Tuning a minibinder against a UPF0291 protein

The starting design is an 89-residue minibinder that lays two helices against the helical part of its target, while a loop near its N terminus runs alongside a target loop. The target is the UPF0291 protein EJC50_21555 from Paenibacillaceae, or possibly one domain of it. Every structure and outcome here is computed, with nothing measured in a lab.

Target sequence: MNAIDKVIARINELSRKNKTVGLTPEETVERDELRRQYLDNFKRNFRDQLDTIKWAEDEENGENGGGSTTH

Starting binder sequence: SNPFKRRLNVTPRRLKNLLDQVKGLVNFINLIGADPKEAAETLISALKSIRIILEFAPPEVVEAAKSDIEEVEKAASERLLKIIRSILQ

Co-folded model of the target and the binder:
């Protein structure tokens, strides 16, 4: 189980508890931090996926090892 | 379809991964009542990006993901309406 999966699992646990007995002040702080971690992870991962999407003609220019160097 | 229209290099798998991320965000918001403003802004931004991809993706890629697109649009719209309603209270 990776780090974000652990964050999601803990958020689910706190959500269930909040619907029944409520959260302690410490659990409320934990929930707020986990919410932030999830949103930051979402924004980063979504941005990384978007950055891999290019116009098709731009990719054609690089396919055969031609085109500009990274130097 | 317009053969001269610019197209993005997105595959059905890549588009499905993006759609799954948005579904995850909707589920996150539903589950824990996240900060309505930041959550809504994040969801709206992701949806704007999805709409641009759908506009320029190859038509066959869009068709292959059609049911996922419809599911995400429905779930996200329903969540946004709930967020808006909670702000207006």
């Amino acid at each position: 189980m990776n780090a974000i999966d652990k964050v999601i699992a803990r958020i689910n646990e706190l959500s269930r508890k909040n619907k029944t007995v409520g959260l302690t002040p410490e659990e409320t702080v934990e929930r707020d931090e986990l919410r932030r971690q999830y949103l930051d992870n979402f924004k980063r991962n979504f941005r990384d996926q978007l950055d891999t999407i290019k116009w098709a003609e731009d990719e054609e220019n690089g396919e055969n090892g031609g085109g500009s160097t990274t130097h | 379809s317009n053969p001269f229209k610019r197209r993005l290099n997105v595959t059905p798998r890549r588009l499905k991964n993006l759609l799954d991320q948005v579904k995850g965000l909707v589920n996150f918001i539903n589950l824990i009542g996240a900060d309505p403003k930041e959550a809504a802004e994040t969801l709206i931004s992701a949806l704007k990006s999805i709409r641009i991809i759908l506009e320029f993706a190859p038509p066959e890629v869009v068709e292959a993901a059609k049911s996922d697109i419809e599911e995400v649009e429905k779930a996200a719209s329903e969540r946004l309406l709930k967020i808006i309603r909670s702000i207006l209270q």

The binder's first helix sets L18, V22, L25 and F28 along a largely hydrophobic strip that includes target Y38, F42, F46 and L50. Its second helix adds T42, A46, S49 and I50, and pairs E38 with target K43. Binder residues R6 to N9 follow the stretch around target W55, which binder F56 also touches.

Round 1 makes the binder mutation Q21S, and predicted affinity increases. The glutamine, in the first helix, rests against target F46 and hydrogen bonds to its backbone. Serine bonds to target Q49 instead, suggesting that a short polar side chain fits this edge of the strip more comfortably. Q21S is carried forward in the running best.

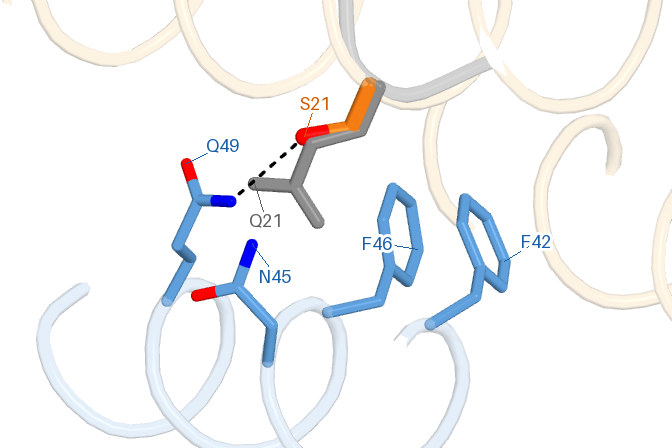
Q21S, with the old side chain in gray, the new one in orange, and target F42, N45, F46 and Q49 in blue. In every panel, a dashed line is a polar contact in that particular model; only those that persist from model to model count as bonds in the text.

Round 2 tries F56H in the second helix, which ranks worse than the running best. Both rings lie against target W55, so no lost contact at this position explains the result. Histidine is smaller and more polar than phenylalanine, and probably makes a poorer partner for the broad tryptophan ring.

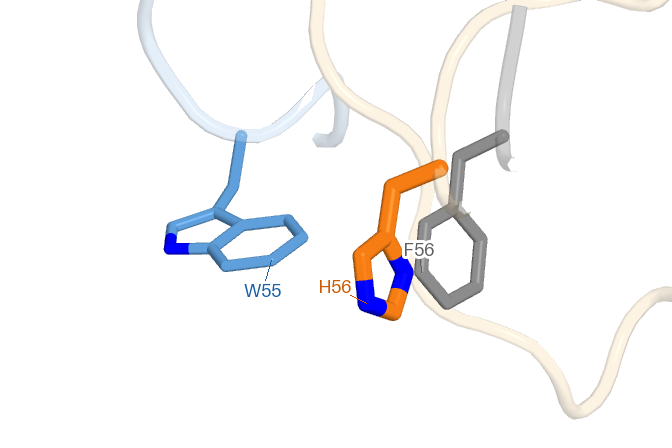
F56H beside target W55.

In round 3, N9Q and L25S together are predicted to impair binding. In the loop, glutamine keeps the backbone pairing with target K54 but loses asparagine's additional hydrogen bonds to that backbone and to target E59. In the first helix, serine still touches target F42, with much less nonpolar surface than leucine. Either mutation could be responsible.

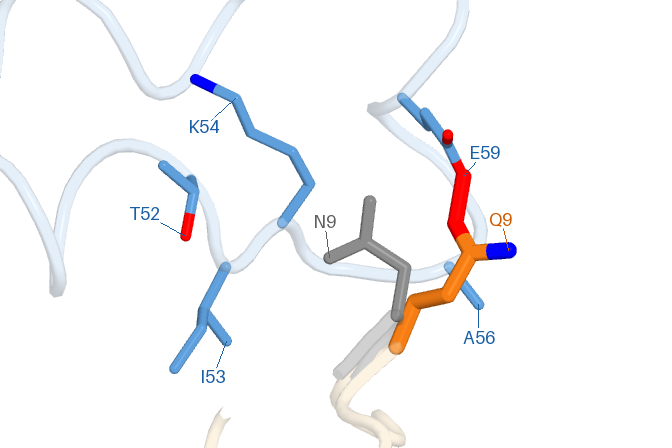
N9Q with target T52, I53, K54, A56 and E59.

Round 4 brings R6Y, and the calculation disfavors it. This loop arginine leans on target W55 and forms a salt bridge with target E57. Tyrosine has no positive charge to offer and only grazes W55, so the lost charge pairing is a plausible cause.

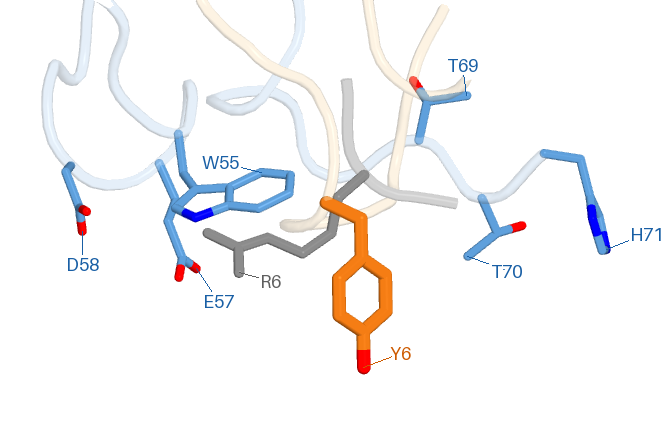
R6Y near target W55, E57 and D58.

Predicted affinity decreases with I53W in round 5. Binder I53, in the second helix, just brushes target L50 and target I53, and tryptophan makes fuller contact with both. Meanwhile, binder L18 loses its hold on target Q49 and L50. The large ring may be gaining its contacts at the leucine's expense.

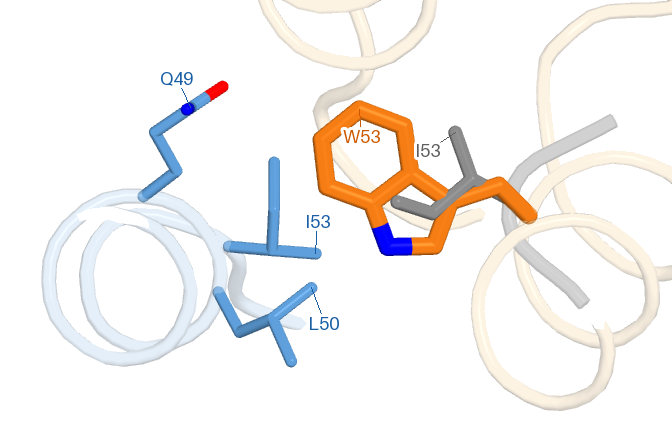
Binder mutation I53W facing target Q49, L50 and I53.

Round 6 combines R14P and L18K, and the design ranks far worse. Beforehand, R14 lightly touches target Q49 and T52, while L18 nestles among target F46, Q49 and L50. The mutant cannot be placed reliably on the target, leaving no new contacts to interpret. Proline can disrupt a helix and lysine is costly to bury, so both are suspects.

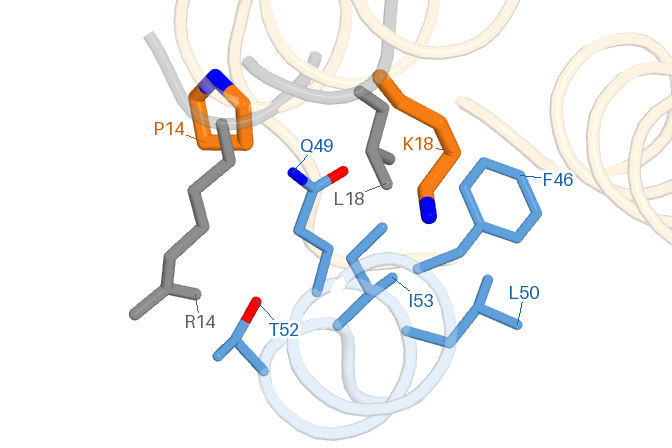
R14P and L18K with target F46, Q49, L50, T52 and I53.

Round 7 pairs K23R with E38D and leaves predicted affinity about the same. Neither lysine nor arginine at binder position 23 engages the target consistently. At position 38, the shorter aspartate preserves both the contact with target L39 and the salt bridge to target K43, which fits the neutral result. Neither mutation is kept.

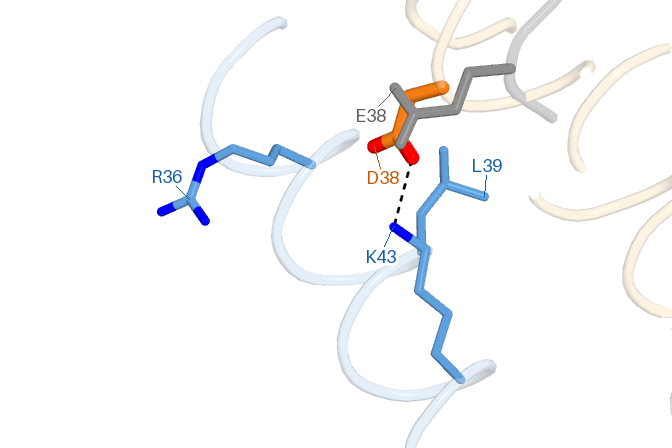
E38D alongside target R36, L39 and K43.

L18F, in round 8, is strongly disfavored by the calculation. Where leucine reaches target F46, Q49 and L50, phenylalanine retains only F46. Binder V22, A46 and S49 also lose contacts with target F46, F42 and L50, respectively. Hydrophobicity alone seems insufficient here: a rigid ring in place of a branched chain may disturb the seating of both helices.

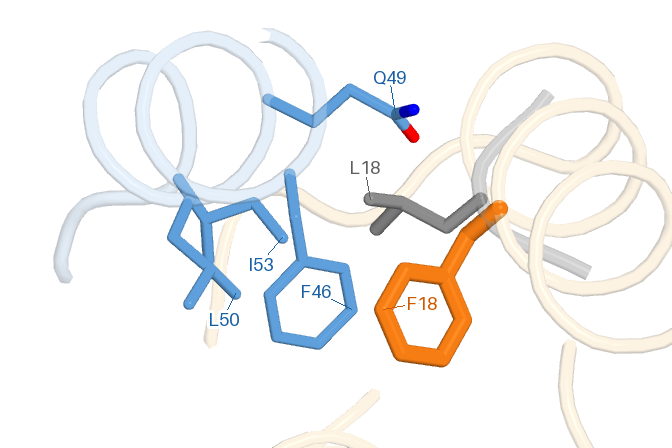
L18F among target F46, Q49, L50 and I53.

Round 9 introduces I32V and I52S, which rank worse. At the end of the first helix, valine trades isoleucine's packing against target R35 for a contact with target I11 and a backbone hydrogen bond to R35. Binder position 52 makes no lasting target contact in either form, though serine could weaken the binder's own fold. The contacts do not settle the cause.

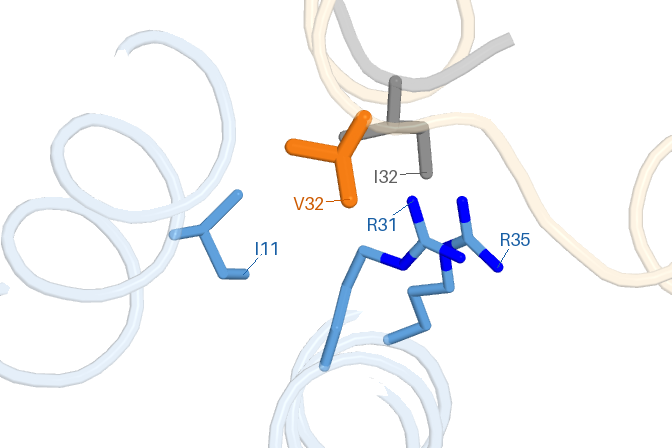
I32V near target I11, R31 and R35.

With L18Y and S21L in round 10, predicted affinity decreases sharply. Tyrosine still reaches target F46, Q49 and L50, while the new leucine touches target N45 and Q49 but gives up serine's hydrogen bond. Binder A46, S49 and I50 each lose a contact along the strip. This resembles L18F and hints at crowding, although S21L may contribute too.

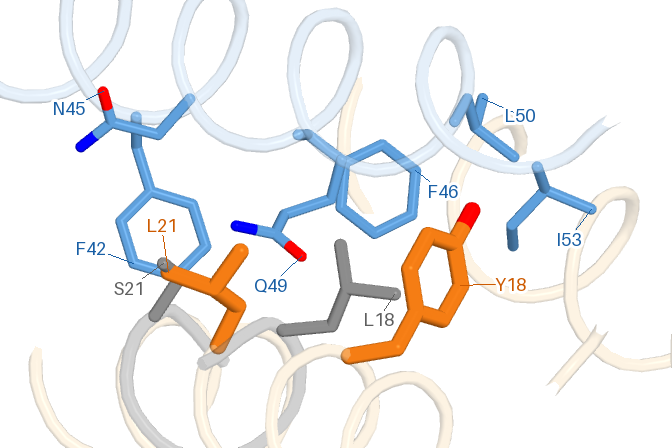
L18Y and S21L with target F42, N45, F46, Q49, L50 and I53.

Round 11 tests R7L with F56W, a combination predicted to impair binding greatly. The backbone hydrogen bond between binder position 7 and target A56 disappears, and binder N9 lets go of target E59. Tryptophan at position 56 keeps phenylalanine's contact with target W55. A loosened loop is one possible explanation, but the effects of the mutations cannot be separated.

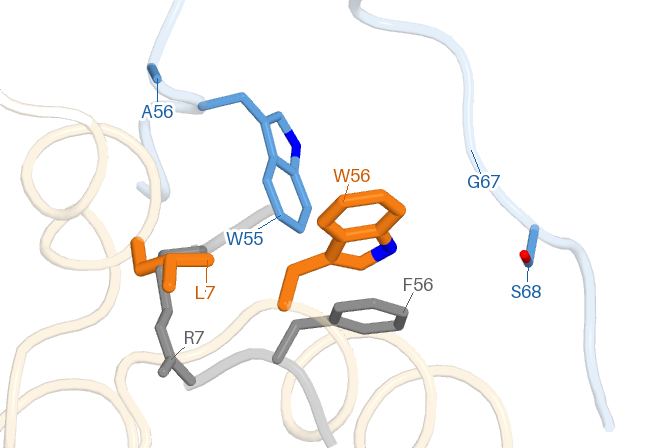
R7L and F56W around target W55 and A56.

In round 12, the calculation disfavors F56G. Glycine removes the side chain, and the contact with target W55 goes with it. It also tends to destabilize helices. Taken with F56H, this suggests that the position benefits from a substantial nonpolar surface. The running best still carries only Q21S.

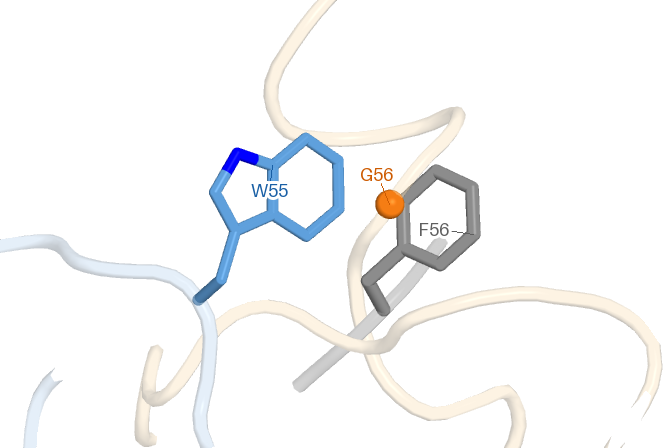
F56G next to target W55.

Round 13 makes I32Y and I69T, and predicted affinity increases greatly. Isoleucine at position 32 rests only on target R35. Tyrosine extends across target I11, N12 and S15 and hydrogen bonds to N12, while its backbone bonds to R35. A ring tipped with a hydroxyl suits such a mixed polar and nonpolar patch. Position 69, in the binder's third helix, has no persistent target contact before or after. That makes I32Y the likelier contributor, though it is not tested alone. Both mutations join the running best.

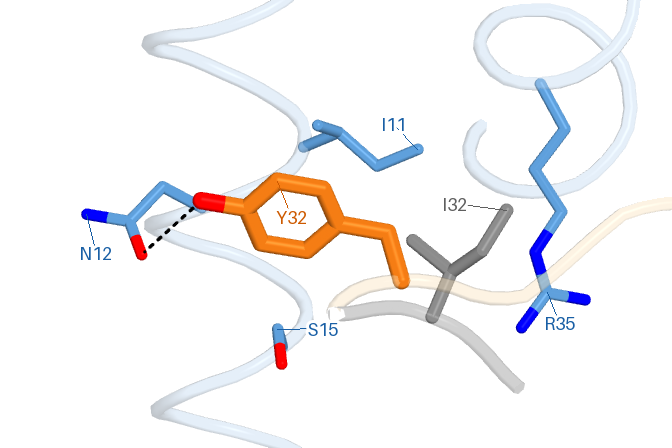
I32Y with target I11, N12, S15 and R35.

E38F, in round 14, ranks about level with the new running best and is not retained. Glutamate touches target L39 and forms a salt bridge to target K43, but also sits near the negatively charged target D40. Phenylalanine gives up both attraction and repulsion and lies against target R36, L39 and K43, while binder R6 gains a salt bridge to target D58. The gains and losses may simply cancel.

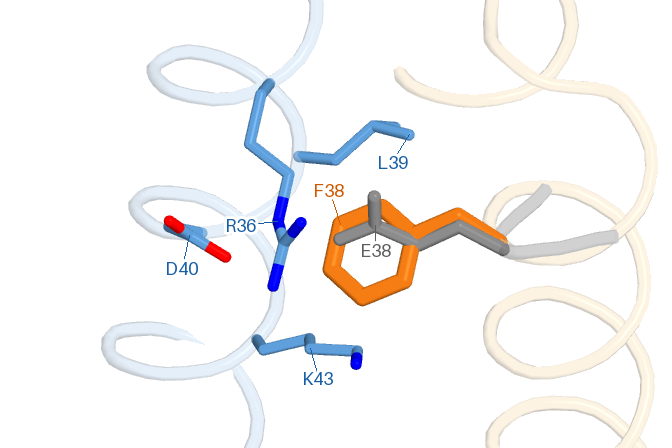
E38F beside target R36, L39, D40 and K43.

Round 15 tries R6N, and predicted affinity is essentially unchanged. Asparagine loses the contact with target W55, but in this running best the arginine already lacks its earlier salt bridge to target E57. That may be why replacing it matters less than in round 4, although the substitute differs too. R6 stays.

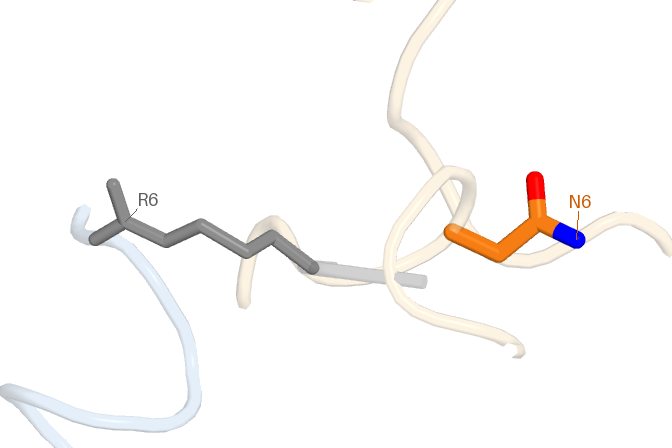
R6N, with the old binder laid onto the new pose and no target residue near enough to draw.

Round 16 makes R14Q, which is predicted to impair binding. Arginine, early in the first helix, hydrogen bonds to the backbone of target T52. Glutamine also bonds to T52 and adds a contact with target I53. At the other end of the helix, however, binder Y32 loses target I11 and N12, including the hydrogen bond. A small shift of the helix may cost more there than it gains locally, and R14 is retained.

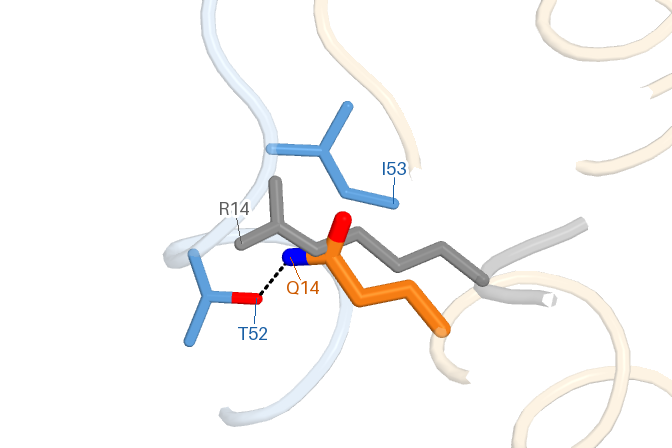
R14Q next to target T52 and I53.

The best design overall is the one from round 13, carrying Q21S, I32Y and I69T. It ranks far better than the start, and its interface is predicted with confidence.

Final binder sequence: SNPFKRRLNVTPRRLKNLLDSVKGLVNFINLYGADPKEAAETLISALKSIRIILEFAPPEVVEAAKSDTEEVEKAASERLLKIIRSILQ

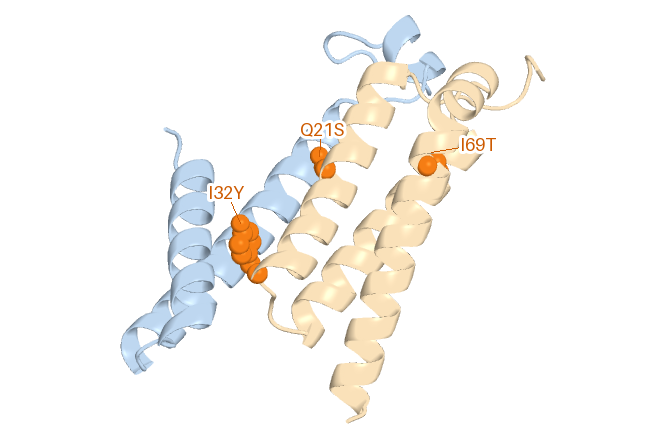
The whole final complex, with the target in pale blue, the binder in pale orange, and the side chains changed by Q21S, I32Y and I69T as orange spheres.

The predictions favor a binder that covers the target's Y38, F42, F46 and L50 strip with closely fitting, mostly nonpolar side chains. Binder L18, V22, L25 and F28 supply these from the first helix, supported by T42, A46, S49 and I50 from the second. Leucine is the preferred choice at position 18, since every design that replaces it ranks far worse, although only phenylalanine is tested alone.

Around that core, the calculation favors a small polar residue at binder position 21 facing target Q49, arginine at 14 near target T52, and phenylalanine at 56 against target W55. Tyrosine at 32, reaching target I11, N12 and S15, is the probable source of the largest gain. The best design also keeps the backbone pairing of binder R7 and N9 with target A56 and K54. Position 38 is more tolerant, accepting either an acidic side chain or phenylalanine.

The predictions argue against extra aromatic bulk at binder positions 18 and 53, histidine or glycine at 56, and tyrosine at 6 where it displaces a salt bridge. Paired mutations also suggest caution with proline in the first helix, charge within the hydrophobic strip, and changes that cost the loop its hydrogen bonds.